Side-chain changes in a nanobody designed against YloU

The target is the alkaline shock family protein YloU from Pseudonocardia, possibly a single domain of it.

Target sequence: MMRAQLDQLGRIARAVLDCPDVVSLHAGPTGRIASATATGRIVGLLFQGQCLVVGVIAERDTTNAEVTASVRRAVRPLLPGPMAVTVIVSAPRPSTAGV

Starting nanobody, numbered sequentially along the chain: EVQLVESGGGLVQAGDSLRLSCTASGRTSSIYYMAWFRQAPGKEREFVSVISWSDGSTDYADSVRGRFSISADSAKNTVYLQMNSLKPEDTAVYYCAVETKEVEATLRNKYLYSHWGQGTQVTVSS

In silico complex, binder last:
């Protein structure tokens, strides 16, 4: 059961990462978009009730609407039934911010 | 568009050593992780080892820890798997895999890897 859930999360992650307009999966602004099981974890995916929440960093020159549509299209075939997909698009953290 | 070629497989006896190689070509600048998986007849493909291309950190399956060692030669775009103290249970097709995007996840998950080699057979007789 837990292995099957981790496998499904891995397949969803792969589908999101294969979107050309996605740079990476991301934990979101508060760091809370992640799934963990006894056998592993994946940052950027979280099931909440009847919703899948996906956190991403988008490629430059891609709007939030475009990447949201791409991600929803990519994950829809992997989801059971009418499950909502919420996509949270985050900016990368500044790399050399002063101390 | 990353291509992977494994080599170095063969037939050996229990207790022997063997070194596998996996050479990447194509868009190698996009590689984040390189990994070895293996698949014995009638079994699912299982994780063996992974190396991070950026910082050289490694992980191993418990069944091979202390016997197998993964390393990289970035000048040759090649990763190696040194397999020591081989056992008949190590018999499998060994696959090289890469992930081309950074992901914070358990890297043992085979579904995370975007590109796979064709495999090289390792047979360990008793």
């Amino acid at each position: 059961m837990m292995r099957a859930q981790l496998d499904q999360l891995g397949r969803i992650a792969r589908a999101v990462l294969d979107c050309p307009d996605v740079v990476s999966l991301h934990a979101g602004p508060t760091g809370r978009i992640a799934s963990a099981t006894a056998t592993g974890r994946i940052v950027g995916l979280l099931f909440q009730g009847q919703c899948l929440v996906v956190g991403v960093i988008a490629e430059r020159d891609t709007t939030n609407a475009e990447v949201t549509a791409s991600v929803r299209r990519a994950v829809r075939p992997l989801l059971p039934g009418p499950m909502a997909v919420t996509v949270i698009v985050s900016a990368p953290r500044p790399s050399t911010a002063g101390v | 568009e990353v291509q992977l070629v494994e080599s170095g497989g063969g037939l050996v006896q229990a207790g022997d050593s063997l070194r596998l190689s996996c050479t990447a070509s194509g868009r190698t600048s996009s590689i984040y992780y390189m990994a070895w998986f293996r698949q014995a007849p009638g079994k699912e493909r299982e994780f063996v080892s992974v190396i991070s291309w950026s910082d050289g950190s490694t992980d191993y399956a418990d069944s091979v820890r202390g016997r197998f060692s993964i390393s990289a030669d970035s000048a040759k775009n090649t990763v190696y798997l040194q397999m020591n103290s081989l056992k008949p249970e190590d018999t499998a097709v060994y696959y090289c895999a890469v992930e081309t995007k950074e992901v914070e996840a358990t890297l043992r998950n085979k579904y995370l890897y975007s590109h796979w080699g064709q495999g090289t057979q390792v047979t360990v007789s008793s």

All structures and binding outcomes here are computed, and none were measured.

The first mutant carries p.Glu102Arg and p.Tyr113Arg, and predicted binding suffers greatly. Both CDR3 positions only graze the target before and after, 102 at Ser24 (now also Leu25) and 113 at Arg14. Binder Leu112 loses its backbone hydrogen bond to target Arg14. Added positive charge near that arginine may be unfavorable, although such light contacts explain little. The starting sequence remains the working design.

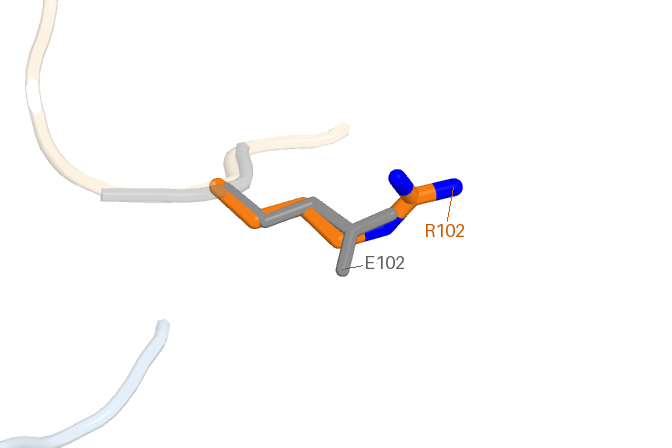
The p.Glu102Arg site, with no target residue near enough to draw; close-ups show old side chains in gray, new ones in orange and target residues in blue. Throughout, dashed lines are the polar contacts of just the one model drawn; some don't hold up in repeat predictions, and the text doesn't count them.

Together, p.Asn109Val and p.Tyr111Asn make predicted binding weaker. In the binder's CDR3, Val109 replaces a hydrogen bond to the backbone of target Leu6 with packing against that residue. Tyr111 lies along the target helix at Asp7, Gly10 and Arg11, hydrogen bonding to Arg11. Asn111 bonds to the Asp7 backbone instead and covers less of the helix, which may contribute to the decline. Neither change is kept.

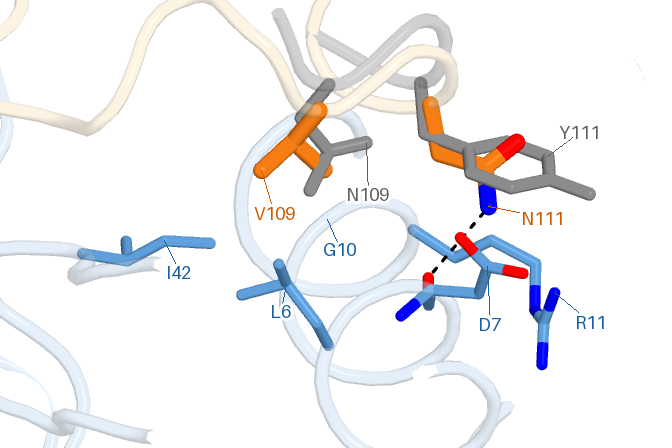
Changes p.Asn109Val and p.Tyr111Asn with target Leu6, Asp7, Gly10, Arg11 and Ile42.

Introduce p.Glu104Leu with p.Leu112Phe and the result is a steep decline in modelled binding. Binder Glu104 forms a salt bridge with target Arg41 and a backbone-to-backbone hydrogen bond with Val43, whereas Leu104 only packs against Val43. Phe112 reaches target Ala13 and Ile42 but gives up the bond to Arg14, and binder Thr106 and Asn109 each lose a hydrogen bond. The new nonpolar contacts apparently cannot replace this polar network, and the pair is dropped.

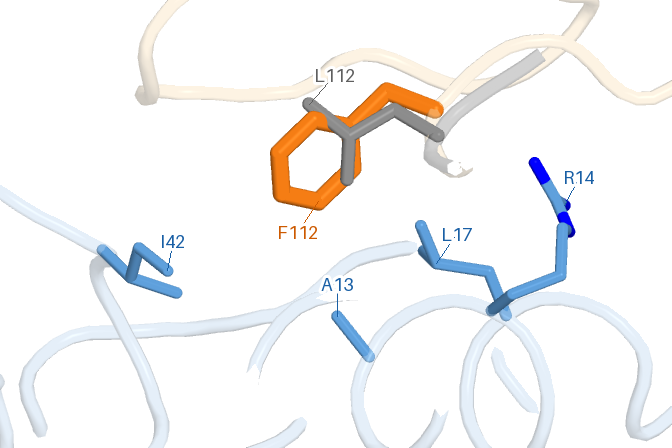
Change p.Leu112Phe with target Ala13, Arg14, Leu17 and Ile42.

The combination of p.Val103Ile and p.Glu104Asp seems to help, according to the prediction. Binder Ile103 rests on target Leu17, as valine does, and Asp104 preserves the Arg41 salt bridge and both the backbone bond and packing with Val43. A larger hydrophobic group or a shorter, less flexible acid could improve the fit, but the unchanged contacts do not say which. This mutant becomes the working design.

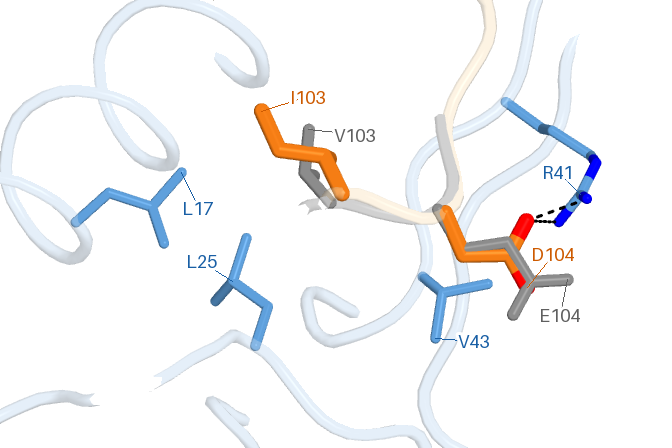
Changes p.Val103Ile and p.Glu104Asp with target Leu17, Leu25, Arg41 and Val43.

With p.Thr106Met and p.Tyr111Asn, predicted binding suffers severely, and the nanobody cannot be placed reliably on the target. In the working design, Thr106 packs against target Gly40 and hydrogen bonds to the Arg41 backbone through both its main chain and its hydroxyl. Methionine lacks that hydroxyl, and Asn111 removes the ring covering the helix, so both sides of the interface may be weakened. The mutant is set aside.

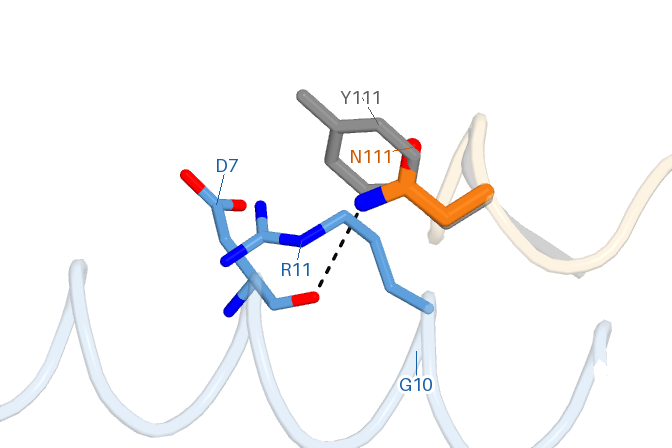
Change p.Tyr111Asn with target Asp7, Gly10 and Arg11.

Pairing p.Arg108Tyr with p.Ser114Asp makes computed binding much weaker. Binder Arg108 has no stable contact, while Tyr108 hydrogen bonds to the backbone of target Thr39, and binder Ile103 gains packing on target Leu25. Asp114 turns a glancing contact with target Arg14 into packing and a salt bridge, but also approaches target Asp18. Repulsion there is possible, yet the mostly added contacts do not account for so large a loss. Both changes are discarded.

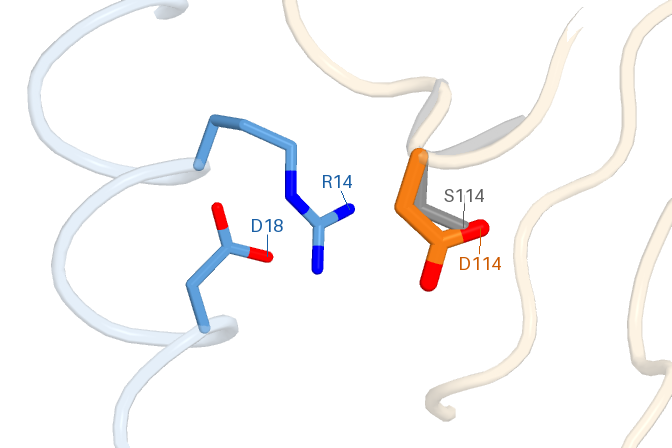
Change p.Ser114Asp with target Arg14 and Asp18.

Combine p.Glu102Arg with p.Ser114Asp and predicted binding declines. Binder position 102 only brushes target Ser24 with either charge. Asp114 again pairs with target Arg14 close to Asp18, and binder Lys101 loses its hydrogen bond to the backbone of target Cys19. The new salt bridge may come at the expense of the lysine's fit. The working design stands.

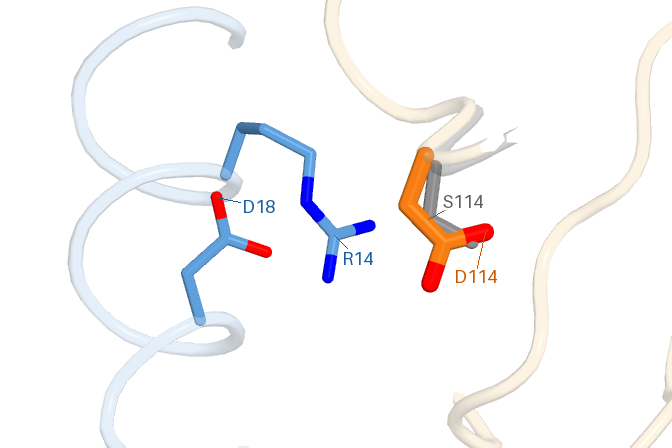
Change p.Ser114Asp beside target Arg14 and Asp18.

The changes p.Ala105Ile and p.Asn109Thr seem to hurt badly in the model, which yields no trustworthy complex. Binder Ala105 normally sits against Ile42 of the target strand, between two binder residues that pair with the strand's backbone. Isoleucine may be too bulky there, although the replacement of Asn109, which bonds to target Leu6, could also matter. Neither is retained.

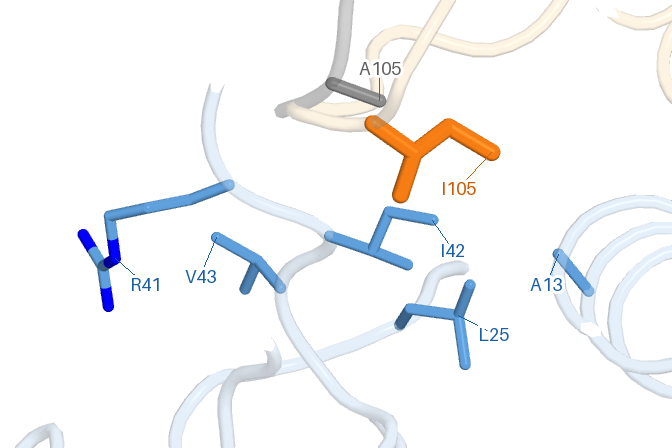
Change p.Ala105Ile with target Ala13, Leu25, Arg41, Ile42 and Val43.

As for p.Lys101Arg with p.Tyr113His, predicted binding suffers heavily and the binding mode becomes uncertain. Binder Lys101 packs on target Leu17 and donates hydrogen bonds to the backbones of Leu17, Cys19 and Val22, where the helix gives way to a loop. Arginine keeps the charge, but its flat guanidinium group may not suit a site that surrounds a compact ammonium group. Binder Tyr113 only skims target Arg14, making position 101 the likelier cause. The pair is rejected.

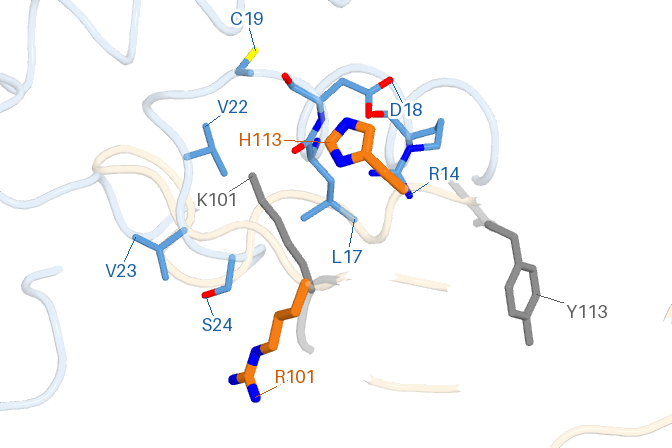
Changes p.Lys101Arg and p.Tyr113His, laid onto the working design's pose, with target Arg14, Leu17, Asp18, Cys19, Val22, Val23 and Ser24.

Adding p.Asp104Asn and p.Tyr111Arg makes modelled binding weaker. Binder Asn104 keeps the contacts with target Val43 but reduces the Arg41 salt bridge to a hydrogen bond. Arg111 still lies along the target helix and gains a salt bridge to Asp7, but places positive charge beside Arg11, the tyrosine's hydrogen-bond partner. Either electrostatic cost could explain the result, and the working design is unchanged.

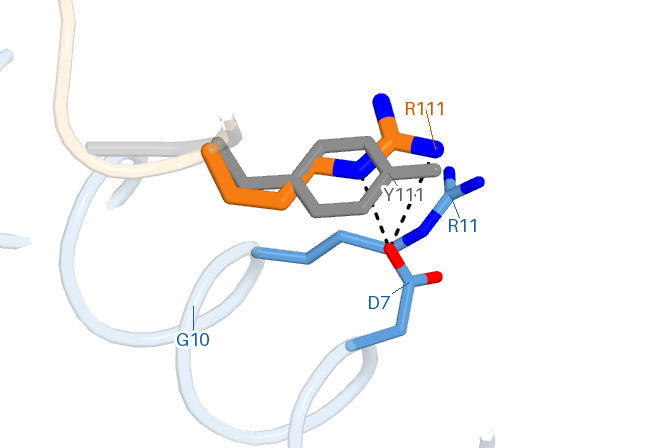
Change p.Tyr111Arg with target Asp7, Gly10 and Arg11.

Introduce p.Tyr111Ser with p.Ser114Asp and expected binding falls sharply. Binder Ser111 hydrogen bonds to target Asp7 and still touches Gly10 and Arg11, but offers far less surface than tyrosine. Asp114 bridges to target Arg14, this time without a close approach to Asp18, so that repulsion cannot explain every loss involving Asp114. Binder Ile103 gains target Leu25, while Lys101 again loses its bond to target Cys19. Neither change is carried forward.

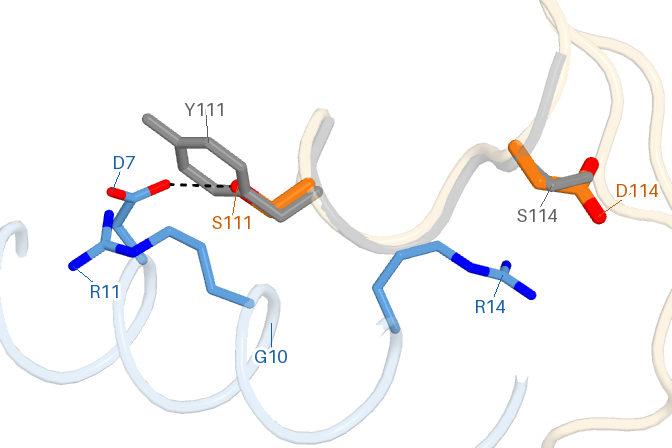
Changes p.Tyr111Ser and p.Ser114Asp with target Asp7, Gly10, Arg11 and Arg14.

The pair p.Lys101Val and p.Ala105Glu appears to hurt predicted binding greatly, leaving no dependable pose. Valine cannot supply the binder lysine's hydrogen bonds to the target backbone, and glutamate puts a larger, charged group where alanine meets the hydrophobic target Ile42. Either could be responsible, and both are dropped.

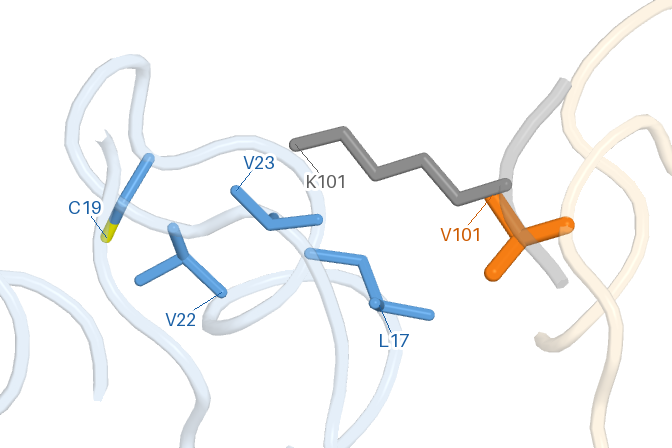
Change p.Lys101Val with target Leu17, Cys19, Val22 and Val23.

In the case of p.Glu99Ile with p.Asn109Ser, predicted binding improves. Binder Ile99 gives up the salt bridge to target Arg14 and makes no lasting contact. Ser109 exchanges the bond to the target Leu6 backbone for packing on Leu6 and a hydrogen bond to Asp7. Binder Ile103 and Leu112 also gain packing on target Leu25 and Gly10, respectively. The smaller serine may let CDR3 settle closer to the helix, although the two changes are not tested apart. This mutant becomes the working design.

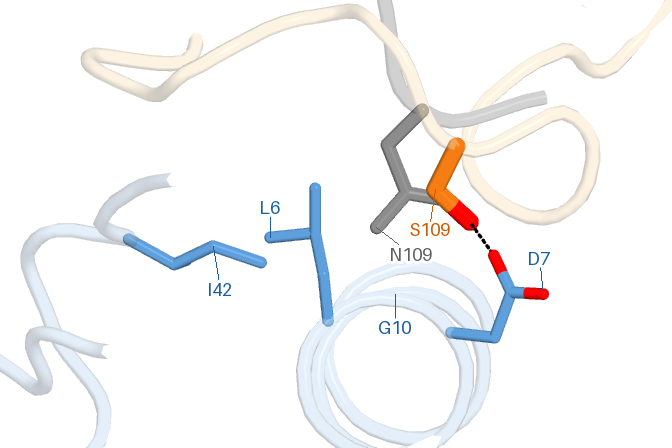
Change p.Asn109Ser with target Leu6, Asp7, Gly10 and Ile42.

Together, p.Asp55Ser and p.Arg108Tyr make computed binding essentially no different. Binder position 55, in CDR2, has no persistent contact with either side chain. Arg108 grazes target Leu6, and Tyr108 grazes Leu6 and Thr39. Both positions appear peripheral in this design, which is kept as it is.

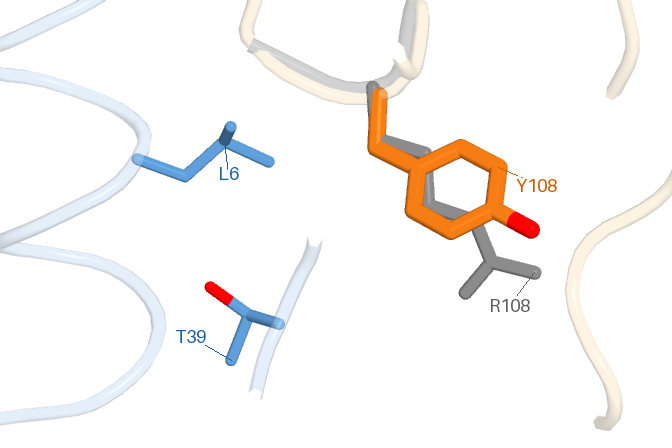
Change p.Arg108Tyr with target Leu6 and Thr39.

Introduce p.Lys101Trp with p.Ala105Asn and the model shows a large decline in binding. The nanobody adopts a different pose. Its Trp101 abandons the lysine's backbone bonds, packing on target Ala13, Leu17 and Leu25 and bonding to the Val43 backbone. Asn105 extends beyond target Ile42 to pack on Thr39, Gly40 and Arg41, with hydrogen bonds to Thr37, Thr39 and the Arg41 backbone. These many contacts probably reflect a displaced loop rather than a closer fit, and the mutant is not kept.

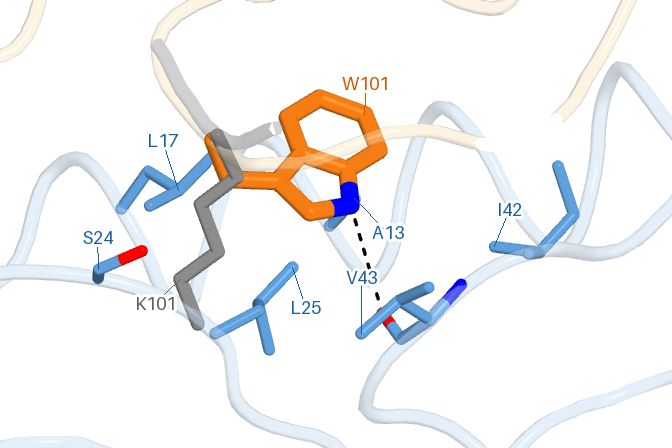
Change p.Lys101Trp, with the working design laid onto the mutant's pose, beside target Ala13, Leu17, Ser24, Leu25, Ile42 and Val43.

The changes p.Glu102Arg and p.Tyr111Trp seem to do little or nothing to predicted binding. Binder position 102 remains at the margin, near target Leu17 and Ser24. Trp111 loses the hydrogen bond to target Arg11 but keeps the packing on Asp7, Gly10 and Arg11. This suggests that an aromatic face matters more than the hydroxyl, consistent with the losses in mutants carrying asparagine, arginine or serine here. The working design stays.

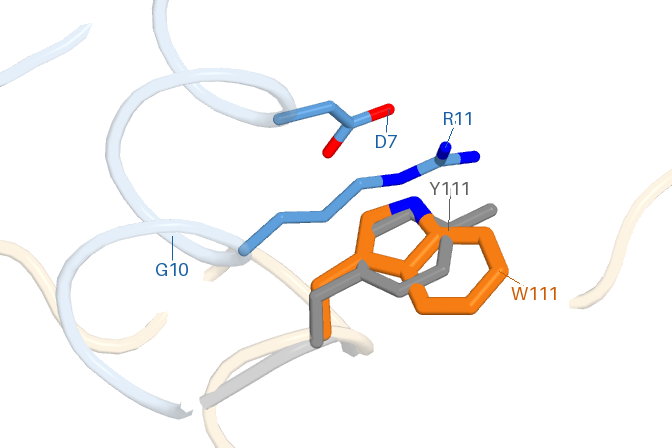
Change p.Tyr111Trp with target Asp7, Gly10 and Arg11.

With p.Glu102Tyr and p.Leu112Asn, predicted binding suffers markedly, and no reliable placement emerges. Binder Glu102 makes only faint contact with target Leu17, Ser24 and Leu25, whereas Leu112 packs against target Gly10. A polar asparagine may fit that surface poorly, though a bulky ring at 102 could also interfere. Neither change is adopted.

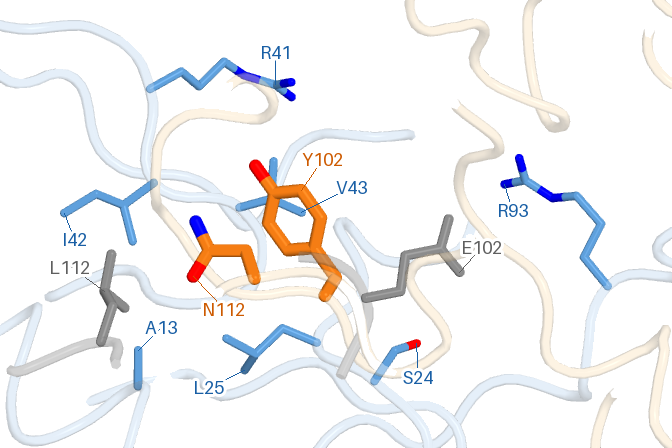
Changes p.Glu102Tyr and p.Leu112Asn with target Ala13, Ser24, Leu25, Arg41, Ile42, Val43 and Arg93.

The best design overall carries p.Glu99Ile, p.Val103Ile, p.Glu104Asp and p.Asn109Ser. It has a confidently modelled interface and is predicted to bind far better than the starting nanobody.

Final sequence: EVQLVESGGGLVQAGDSLRLSCTASGRTSSIYYMAWFRQAPGKEREFVSVISWSDGSTDYADSVRGRFSISADSAKNTVYLQMNSLKPEDTAVYYCAVITKEIDATLRSKYLYSHWGQGTQVTVSS

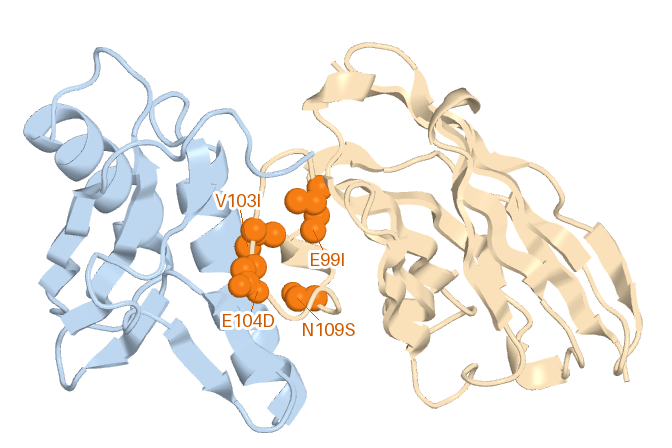
The final complex, with the target in pale blue, the binder in pale orange and side chains that differ from the start as orange spheres.

The predictions favor a CDR3 that grips the target's helix and neighboring strand together, with the caveat that every change was tested in a pair. At the helix end, they favor binder Lys101 for the backbone of target Leu17, Cys19 and Val22, and hydrophobic Ile103 against Leu17 and Leu25. Along the strand, they favor an acid at binder position 104 for target Arg41, a small alanine at 105 against Ile42, and Thr106 bonding to the Arg41 backbone. Along the helix, they favor a small polar serine at 109 beside target Leu6 and Asp7, an aromatic ring at 111 over Gly10 and Arg11, and leucine at 112.

Mutants that replace binder Lys101, enlarge Ala105, neutralize position 104, remove the ring at 111, or alter Thr106, Leu112 or Tyr113 all fare worse in the predictions. A salt bridge to target Arg14 appears unnecessary, since the best design gives up the one from binder Glu99 and every mutant that adds one through Asp114 is predicted to bind more weakly.